Biochemist: What is the starting design, and how does it sit on its target, the archaeal 50S ribosomal protein L14e? Here are the sequences.

Target: MVVERGRVCTKLLGREAGNICAITERVDKNFAMVVGPNVRKRRCNITHLELHDTKLELPDEASDDDFINELTKMIQ

Starting design: EVQLAESGGGLVEPGGSLRLSCAASGRTSSIRAMGWGRQAPGKQRELVATIIRGGSTEYVDSVKGRFTISRDNAKNTVYLQMNSLKPEDTAVYYCNALFKISPNTLQLSWGQGTQVTVSS

In silico complex, binder last:
Amino acid sequence: MVVERGRVCTKLLGREAGNICAITERVDKNFAMVVGPNVRKRRCNITHLELHDTKLELPDEASDDDFINELTKMIQ
Amino acid sequence: EVQLAESGGGLVEPGGSLRLSCAASGRTSSIRAMGWGRQAPGKQRELVATIIRGGSTEYVDSVKGRFTISRDNAKNTVYLQMNSLKPEDTAVYYCNALFKISPNTLQLSWGQGTQVTVSS
């Protein structure tokens, strides 16, 4: 799986563990920014994420809310 | 499905130690993380410690330095070593596992719980 903007993930650690999120930005080789319907936007160690095959195809200017809306549809 | 069986709870004096065990069975190859939560009377369940497949761990602040989670991959078993126990650690301790059920979905499963009582 590629660690990239739009990559759908699930958090494995922390009190938000088990919640779906997506990568909005890769910070460096170890960290990415994530956001989700039940995941606060924050920096997350990539090894603490389960990466999924699905990538959200959103335009470069898409907001964090656009990511959250797409992920909410997937939870349904 | 993944089934979880906890053991090792009991009554201990403050400052004492206990070691909890949790054996996973069923579709264990789908497990991505295992850990422990606890629920004290009148309080919400809180996550205590987690270990993921790569070996990384995380703890709630109140137990850091006192509790250690470890895993025996050959037995699909996790342990919680609880040292320097305090009355505030009194709770039912539940094992949990986060396992993959479909391409984009992980599910969190909980065990039946084991009582830990720290009495002064």

Structural biologist: It is a nanobody, numbered sequentially along the chain. All structures and binding effects here are computed, not measured. In CDR2, Thr50, Ile52 and Glu58 gather around target Leu13, in a loop whose Arg15 meets the binder's framework Leu47. Arg32 in CDR1 forms a salt bridge with target Glu50, as does Lys100 in CDR3. The rest of CDR3 spans the target from Leu12 and Gly18 to His52 and Met74.

Biochemist: The first candidate changes Ile52 to Pro, Ser56 to Asp, Thr105 to Val and Leu106 to Pro. What happens?

Structural biologist: Ile52 rests on target Leu12, Leu13 and His48, and Leu106 on target Thr10 and Glu50; the other two only graze the target. The candidate ranks far worse, with no reliable pose. The prolines may distort the backbone, but no replacement is isolated.

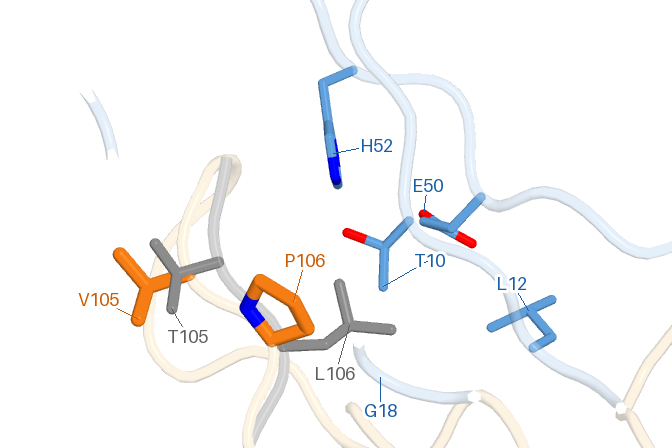
Leu106 to Pro and Thr105 to Val are overlaid on the earlier pose, with old side chains gray, new ones orange, and target residues, including Thr10 and Glu50, blue. Here and below, any dashes link polar atoms that lie close in one sampled model; the text counts only contacts that most of the models share.

Biochemist: And Thr50 to Leu?

Structural biologist: Thr50 lies against target Leu13. Predicted affinity decreases sharply, and the binder cannot be placed with confidence. Leucine may be too large here.

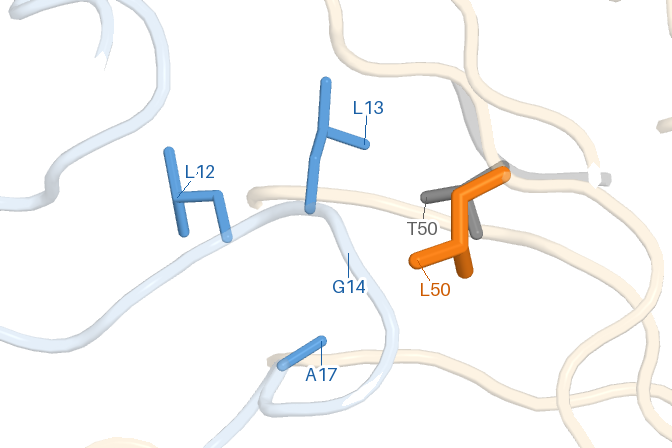
Thr50 to Leu is shown beside target Leu12, Leu13 and Gly14.

Biochemist: What about Arg32 to His, Ala33 to Ser, Thr50 to Val and Glu58 to Asp?

Structural biologist: Arg32 pairs with target Glu50, and Ala33 brushes target Leu12. Thr50 and Glu58 touch target Leu13, with Glu58 also hydrogen-bonding to the target's Gly14 backbone. The modelled interface deteriorates greatly, leaving no dependable pose. Perhaps the shorter histidine and aspartate cannot reach the old partners.

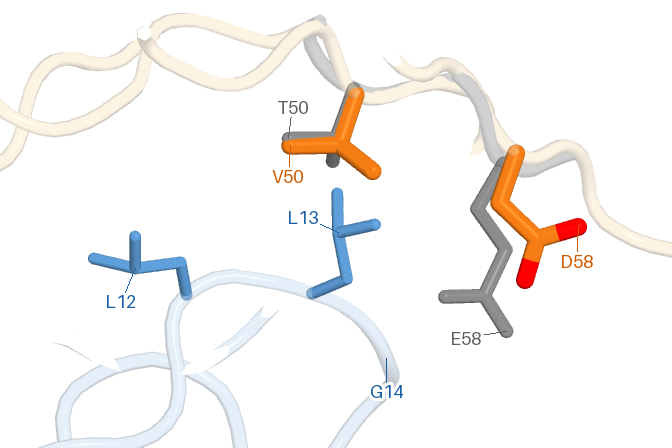
Glu58 to Asp and Thr50 to Val are overlaid on the earlier pose near target Leu13 and Gly14.

Biochemist: How does Leu98 to Asn fare?

Structural biologist: Leu98 covers target Leu12 and Gly18. The replacement is predicted to diminish binding. Asn98 makes no lasting contact, and new hydrogen bonds from binder Asn104 to the target backbone apparently cannot offset the lost nonpolar packing.

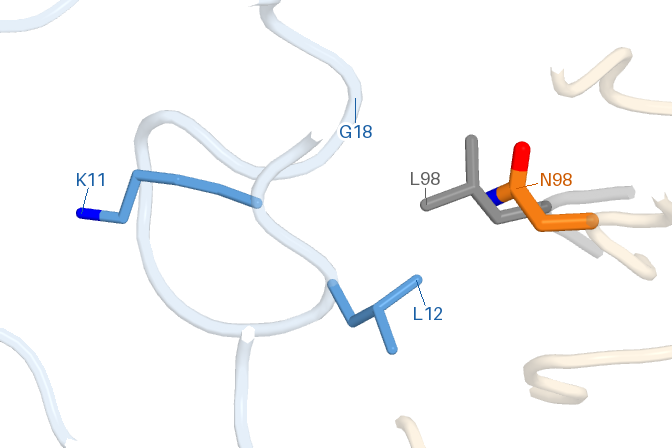
Leu98 to Asn is shown with target Lys11, Leu12 and Gly18.

Biochemist: Suppose we combine Ile52 to Asn, Glu58 to Leu, Leu98 to Arg and Asn104 to Met?

Structural biologist: The first three hold the target's Leu12 to Gly18 stretch, while Asn104 touches target His52 and Met74 and hydrogen-bonds to Thr54. This is predicted to be strongly deleterious, and no trustworthy pose emerges. Putting polar groups against the target's leucines is one possible cause.

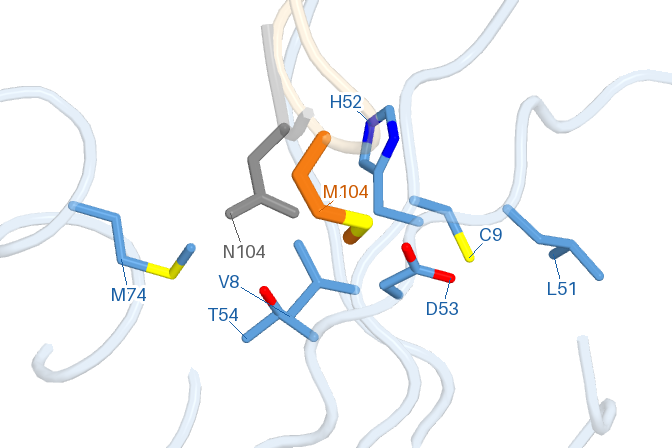
Asn104 to Met is overlaid on the earlier pose near target His52, Thr54 and Met74.

Biochemist: And Pro103 to Arg?

Structural biologist: The backbone of Pro103 hydrogen-bonds to target His52. The replacement is predicted to boost binding and enters the working design. Arg103 keeps that bond and adds one to target Thr54, which probably explains the gain.

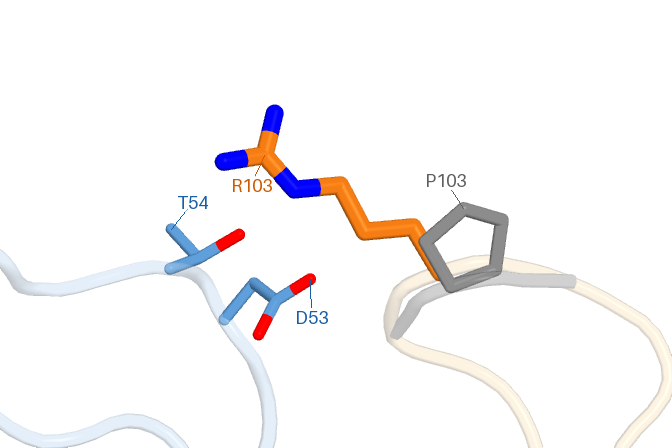
Pro103 to Arg is shown with target Asp53 and Thr54.

Biochemist: What does Leu106 to Tyr do on that background?

Structural biologist: Leu106 sits on target Thr10 and Glu50. The candidate ranks far worse. Tyrosine reaches target Gly18 and hydrogen-bonds to Glu50, and Arg103 gains a salt bridge with target Asp53. However, Arg103 loses its backbone bond, and Asn104 lets go of target Thr54 and Met74. The ring seems to displace its neighbours.

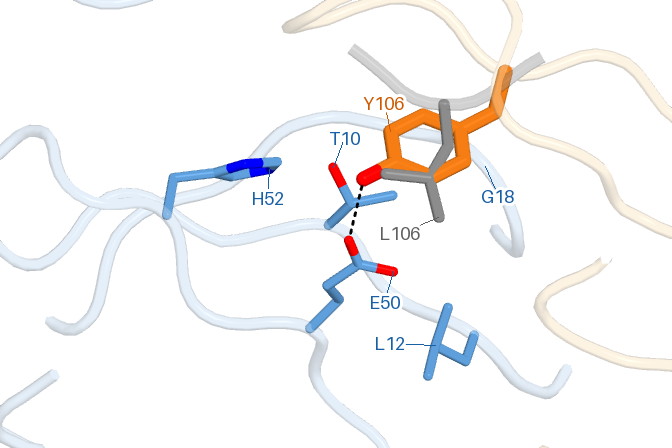
Leu106 to Tyr is shown with target Thr10, Gly18 and Glu50.

Biochemist: What about Ile52 to Thr?

Structural biologist: Ile52 contacts target Leu12, Leu13 and His48. The modelled interface improves, so this becomes the working design. Thr52 keeps both leucines but releases His48. Binder Ser56 now hydrogen-bonds to target Thr47, Leu98 reaches target Ala17, and the Asn104 backbone bonds to target His52. A smaller branched side chain may let the binder settle closer.

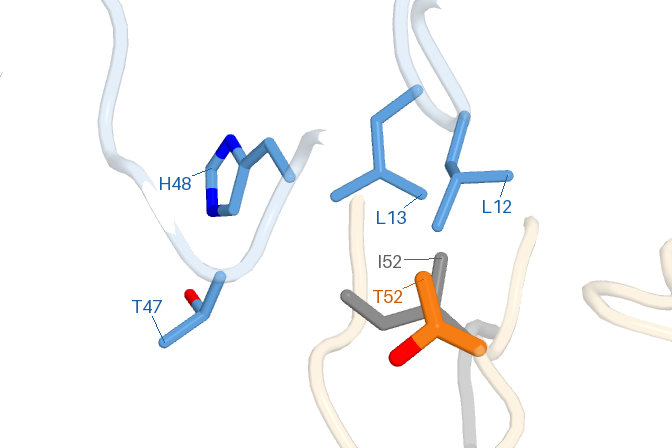
Ile52 to Thr is shown with target Leu12, Leu13, Thr47 and His48.

Biochemist: And Leu106 to Tyr, now alongside Thr52?

Structural biologist: Leu106 still touches target Thr10 and Glu50. Predicted affinity decreases. Tyrosine hydrogen-bonds to target Glu50 and His52, but Asn104 rearranges, gaining some contacts while losing its backbone bond and its bond to target Thr54. Binder positions 104 and 106 appear coupled.

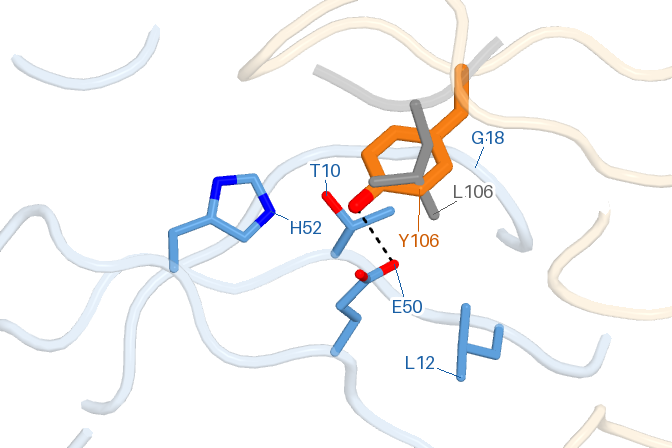
Leu106 to Tyr is shown near target Thr10, Glu50 and His52.

Biochemist: How about Ser56 to Gly, Leu98 to Glu, Asn104 to Ile and Leu106 to Phe?

Structural biologist: Ser56 bonds to target Thr47, Leu98 covers target Leu12, Ala17 and Gly18, and the other two hold the patch around target Glu50 and His52. The set is predicted to diminish binding greatly, with no credible pose. A charge on the nonpolar patch under position 98 may contribute.

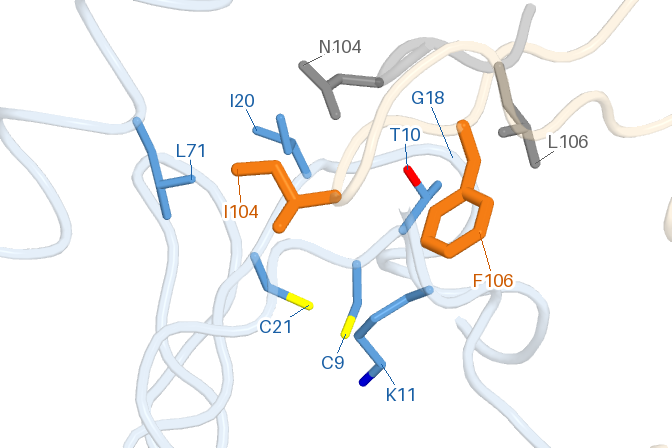
Asn104 to Ile and Leu106 to Phe are overlaid on the earlier pose near target Thr10, Gly18 and Ile20.

Biochemist: And Ser56 to Gly with Glu58 to Gln, Asn104 to Leu and Leu106 to Val?

Structural biologist: The first three hydrogen-bond to the target, at Thr47, Gly14, His52 and Thr54, while Leu106 meets target Thr10 and Glu50. The modelled interface deteriorates markedly. Gln58 preserves the old contacts, but Gly56 holds nothing, Leu104 keeps only target His52, and Val106 only target Thr10. The losses probably add up.

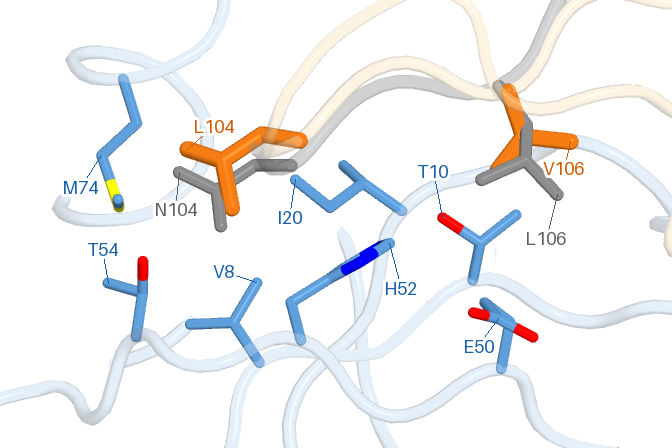
Asn104 to Leu and Leu106 to Val are shown with target Thr10, Glu50 and His52.

Biochemist: What does Asn104 to Phe do?

Structural biologist: Asn104 hydrogen-bonds to target His52 and Thr54 and touches Met74. The candidate ranks worse. The ring adds packing against target Val8 and Ile20, but those hydrogen bonds vanish and Leu106 leaves target Glu50, apparently an unfavourable trade.

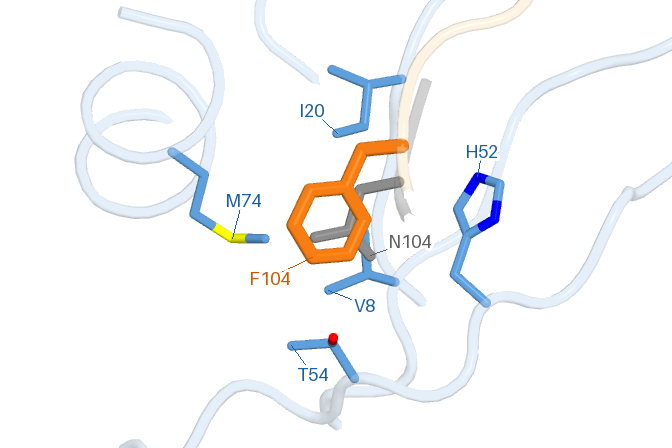
Asn104 to Phe is shown with target Val8, Ile20 and Met74.

Biochemist: And Leu106 to Phe?

Structural biologist: The leucine lies on target Thr10 and Glu50. Predicted affinity decreases steeply. Phenylalanine keeps both and adds target His52, but binder Arg103 and Asn104 lose their backbone bonds to that histidine, suggesting that the ring crowds them out.

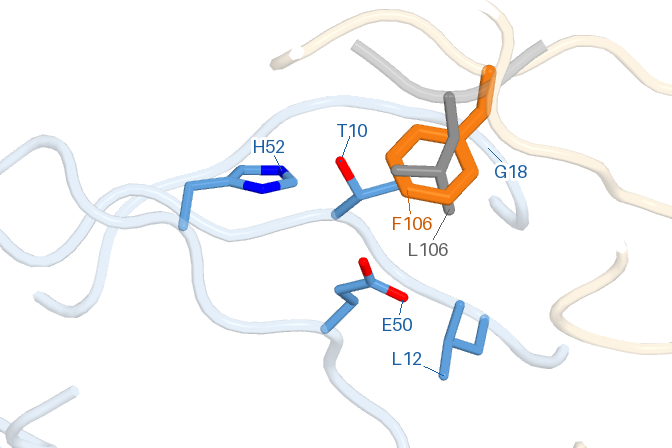
Leu106 to Phe is shown with target Thr10, Glu50 and His52.

Biochemist: What about Asn104 to Tyr?

Structural biologist: Asn104 again starts against target His52, Thr54 and Met74. The replacement is predicted to be deleterious. Tyrosine touches His52 and Met74 and bonds to the latter's backbone, which seemingly does not repay the loss of asparagine's hydrogen bonds.

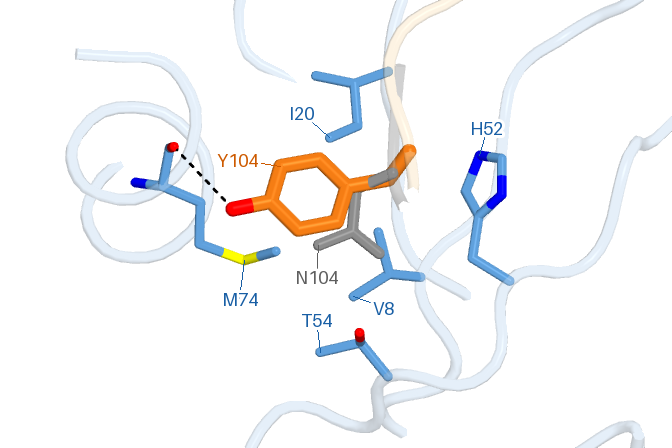
Asn104 to Tyr is shown with target His52, Thr54 and Met74.

Biochemist: How does Leu98 to Phe compare?

Structural biologist: Leu98 fits against target Leu12, Ala17 and Gly18. This ranks worse. The ring retains Ala17 and Gly18 but misses Leu12, so shape probably matters as well as hydrophobicity.

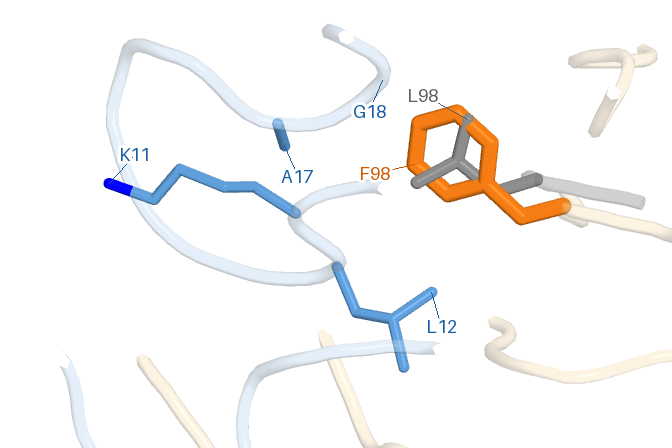
Leu98 to Phe is shown with target Leu12, Ala17 and Gly18.

Biochemist: What about Phe99 to Leu, Lys100 to Arg, Asn104 to Phe and Leu106 to Tyr?

Structural biologist: Phe99 has no stable target contact, and Lys100 by now hydrogen-bonds to target His52. Asn104 holds target His52, Thr54 and Met74, and Leu106 target Thr10 and Glu50. Predicted affinity increases, and all four join the working design.

Phe104 nestles against target Val8, Ile20, His52 and Met74. Tyr106 covers target Thr10, Gly18, Glu50 and His52 and hydrogen-bonds to Glu50. Leu99 makes no steady contact, Arg100 only skims the target, and Arg103 loses its backbone bond. Each aromatic replacement ranks worse alone, so they may complement each other: with Phe104 present, tyrosine has no asparagine bonds to disturb. The replacements at 99 and 100 could also contribute.

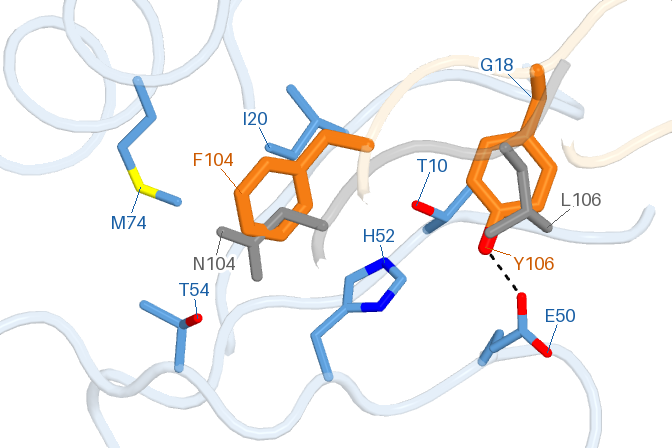
Asn104 to Phe and Leu106 to Tyr are shown with target Thr10, Ile20, Glu50 and Met74.

Biochemist: And Arg103 to Gly?

Structural biologist: Arg103 now forms a salt bridge with target Asp53 and a hydrogen bond with Thr54. The replacement is predicted to be neutral, and the working design keeps arginine. Glycine merely brushes target His52, so the contacts do not explain this tolerance.

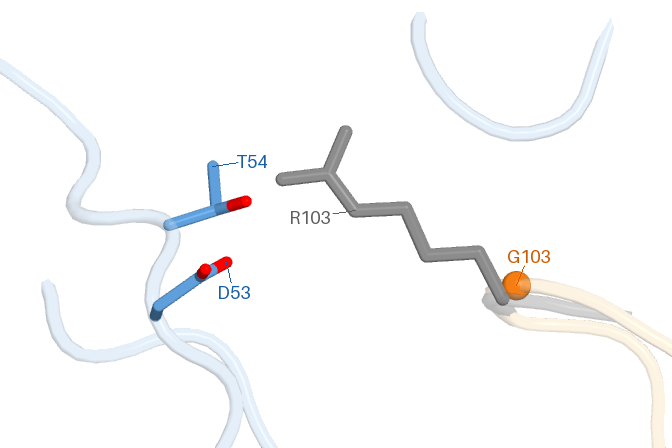
Arg103 to Gly is shown with target Asp53 and Thr54.

Biochemist: What does Phe104 to Tyr do?

Structural biologist: Phe104 touches target Val8, Ile20, His52 and Met74. The candidate ranks about the same, so phenylalanine stays. Tyrosine gives up Val8 for a hydrogen bond to target Thr54, plausibly an even exchange.

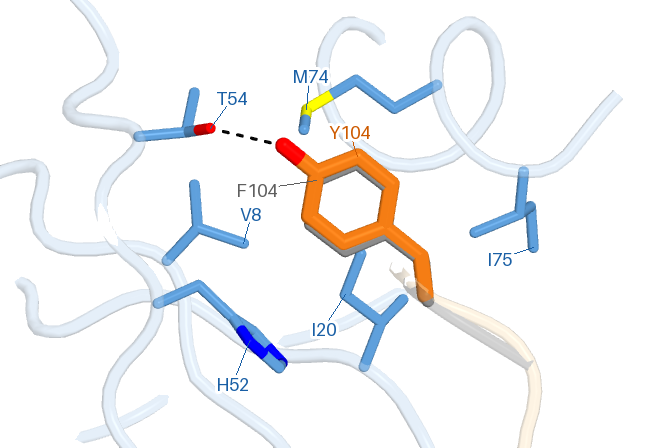
Phe104 to Tyr is shown with target Val8, Ile20 and Thr54.

Biochemist: And Phe104 to Arg?

Structural biologist: Phe104 occupies that same largely nonpolar patch. The replacement is predicted to be strongly deleterious. Arginine bonds to target Thr54 and touches Met74 but abandons Val8, Ile20 and His52. A flexible, charged chain is probably a poor substitute for the ring.

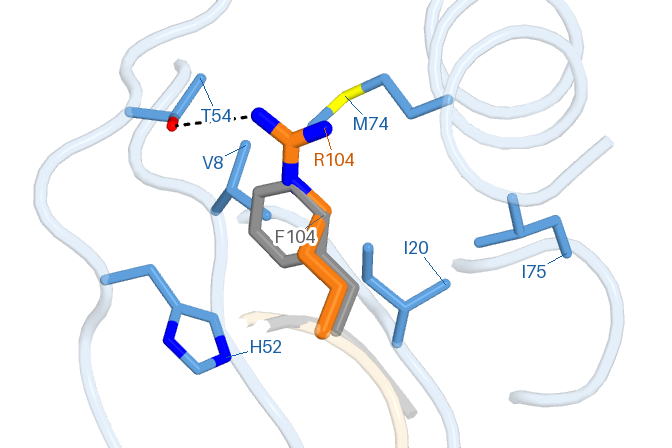
Phe104 to Arg is shown with target Ile20, Thr54 and Met74.

Biochemist: Which design is best overall?

Structural biologist: The one carrying Ile52 to Thr, Phe99 to Leu, Lys100 to Arg, Pro103 to Arg, Asn104 to Phe and Leu106 to Tyr. It ranks far better than the start, and its interface is predicted with confidence.

Final design: EVQLAESGGGLVEPGGSLRLSCAASGRTSSIRAMGWGRQAPGKQRELVATITRGGSTEYVDSVKGRFTISRDNAKNTVYLQMNSLKPEDTAVYYCNALLRISRFTYQLSWGQGTQVTVSS

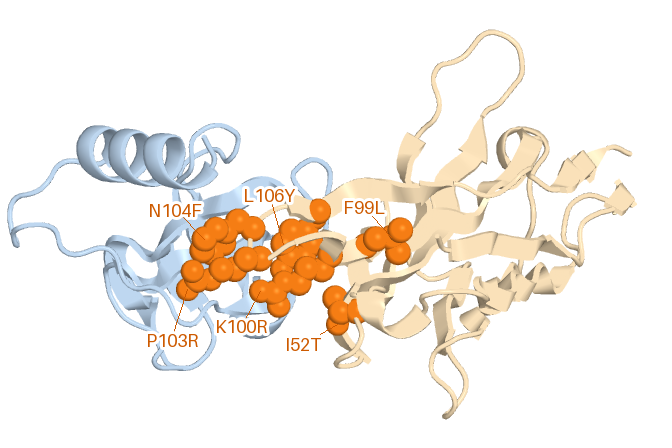
The final complex shows the target in pale blue and the binder in pale orange, with side chains that differ from the start as orange spheres.

Biochemist: So what does this target want from a binder?

Structural biologist: Around target Leu12 and Leu13, the predictions favor compact threonines at binder positions 50 and 52 and leucine at 98. Polar contacts flank these: Glu58 to the target's Gly14 backbone, Ser56 to target Thr47, and Arg32 to target Glu50. In CDR3 they favor phenylalanine or tyrosine at 104, over target Ile20 and Met74, together with tyrosine at 106 bonding to target Glu50, a pairing seen only alongside Leu99 and Arg100. Arginine outranks proline at 103, though glycine does about as well in the final setting.

The predictions argue against leucine at 50, asparagine or phenylalanine at 98, arginine at 104, and a ring at just one of 104 and 106. Those two positions are best explored together.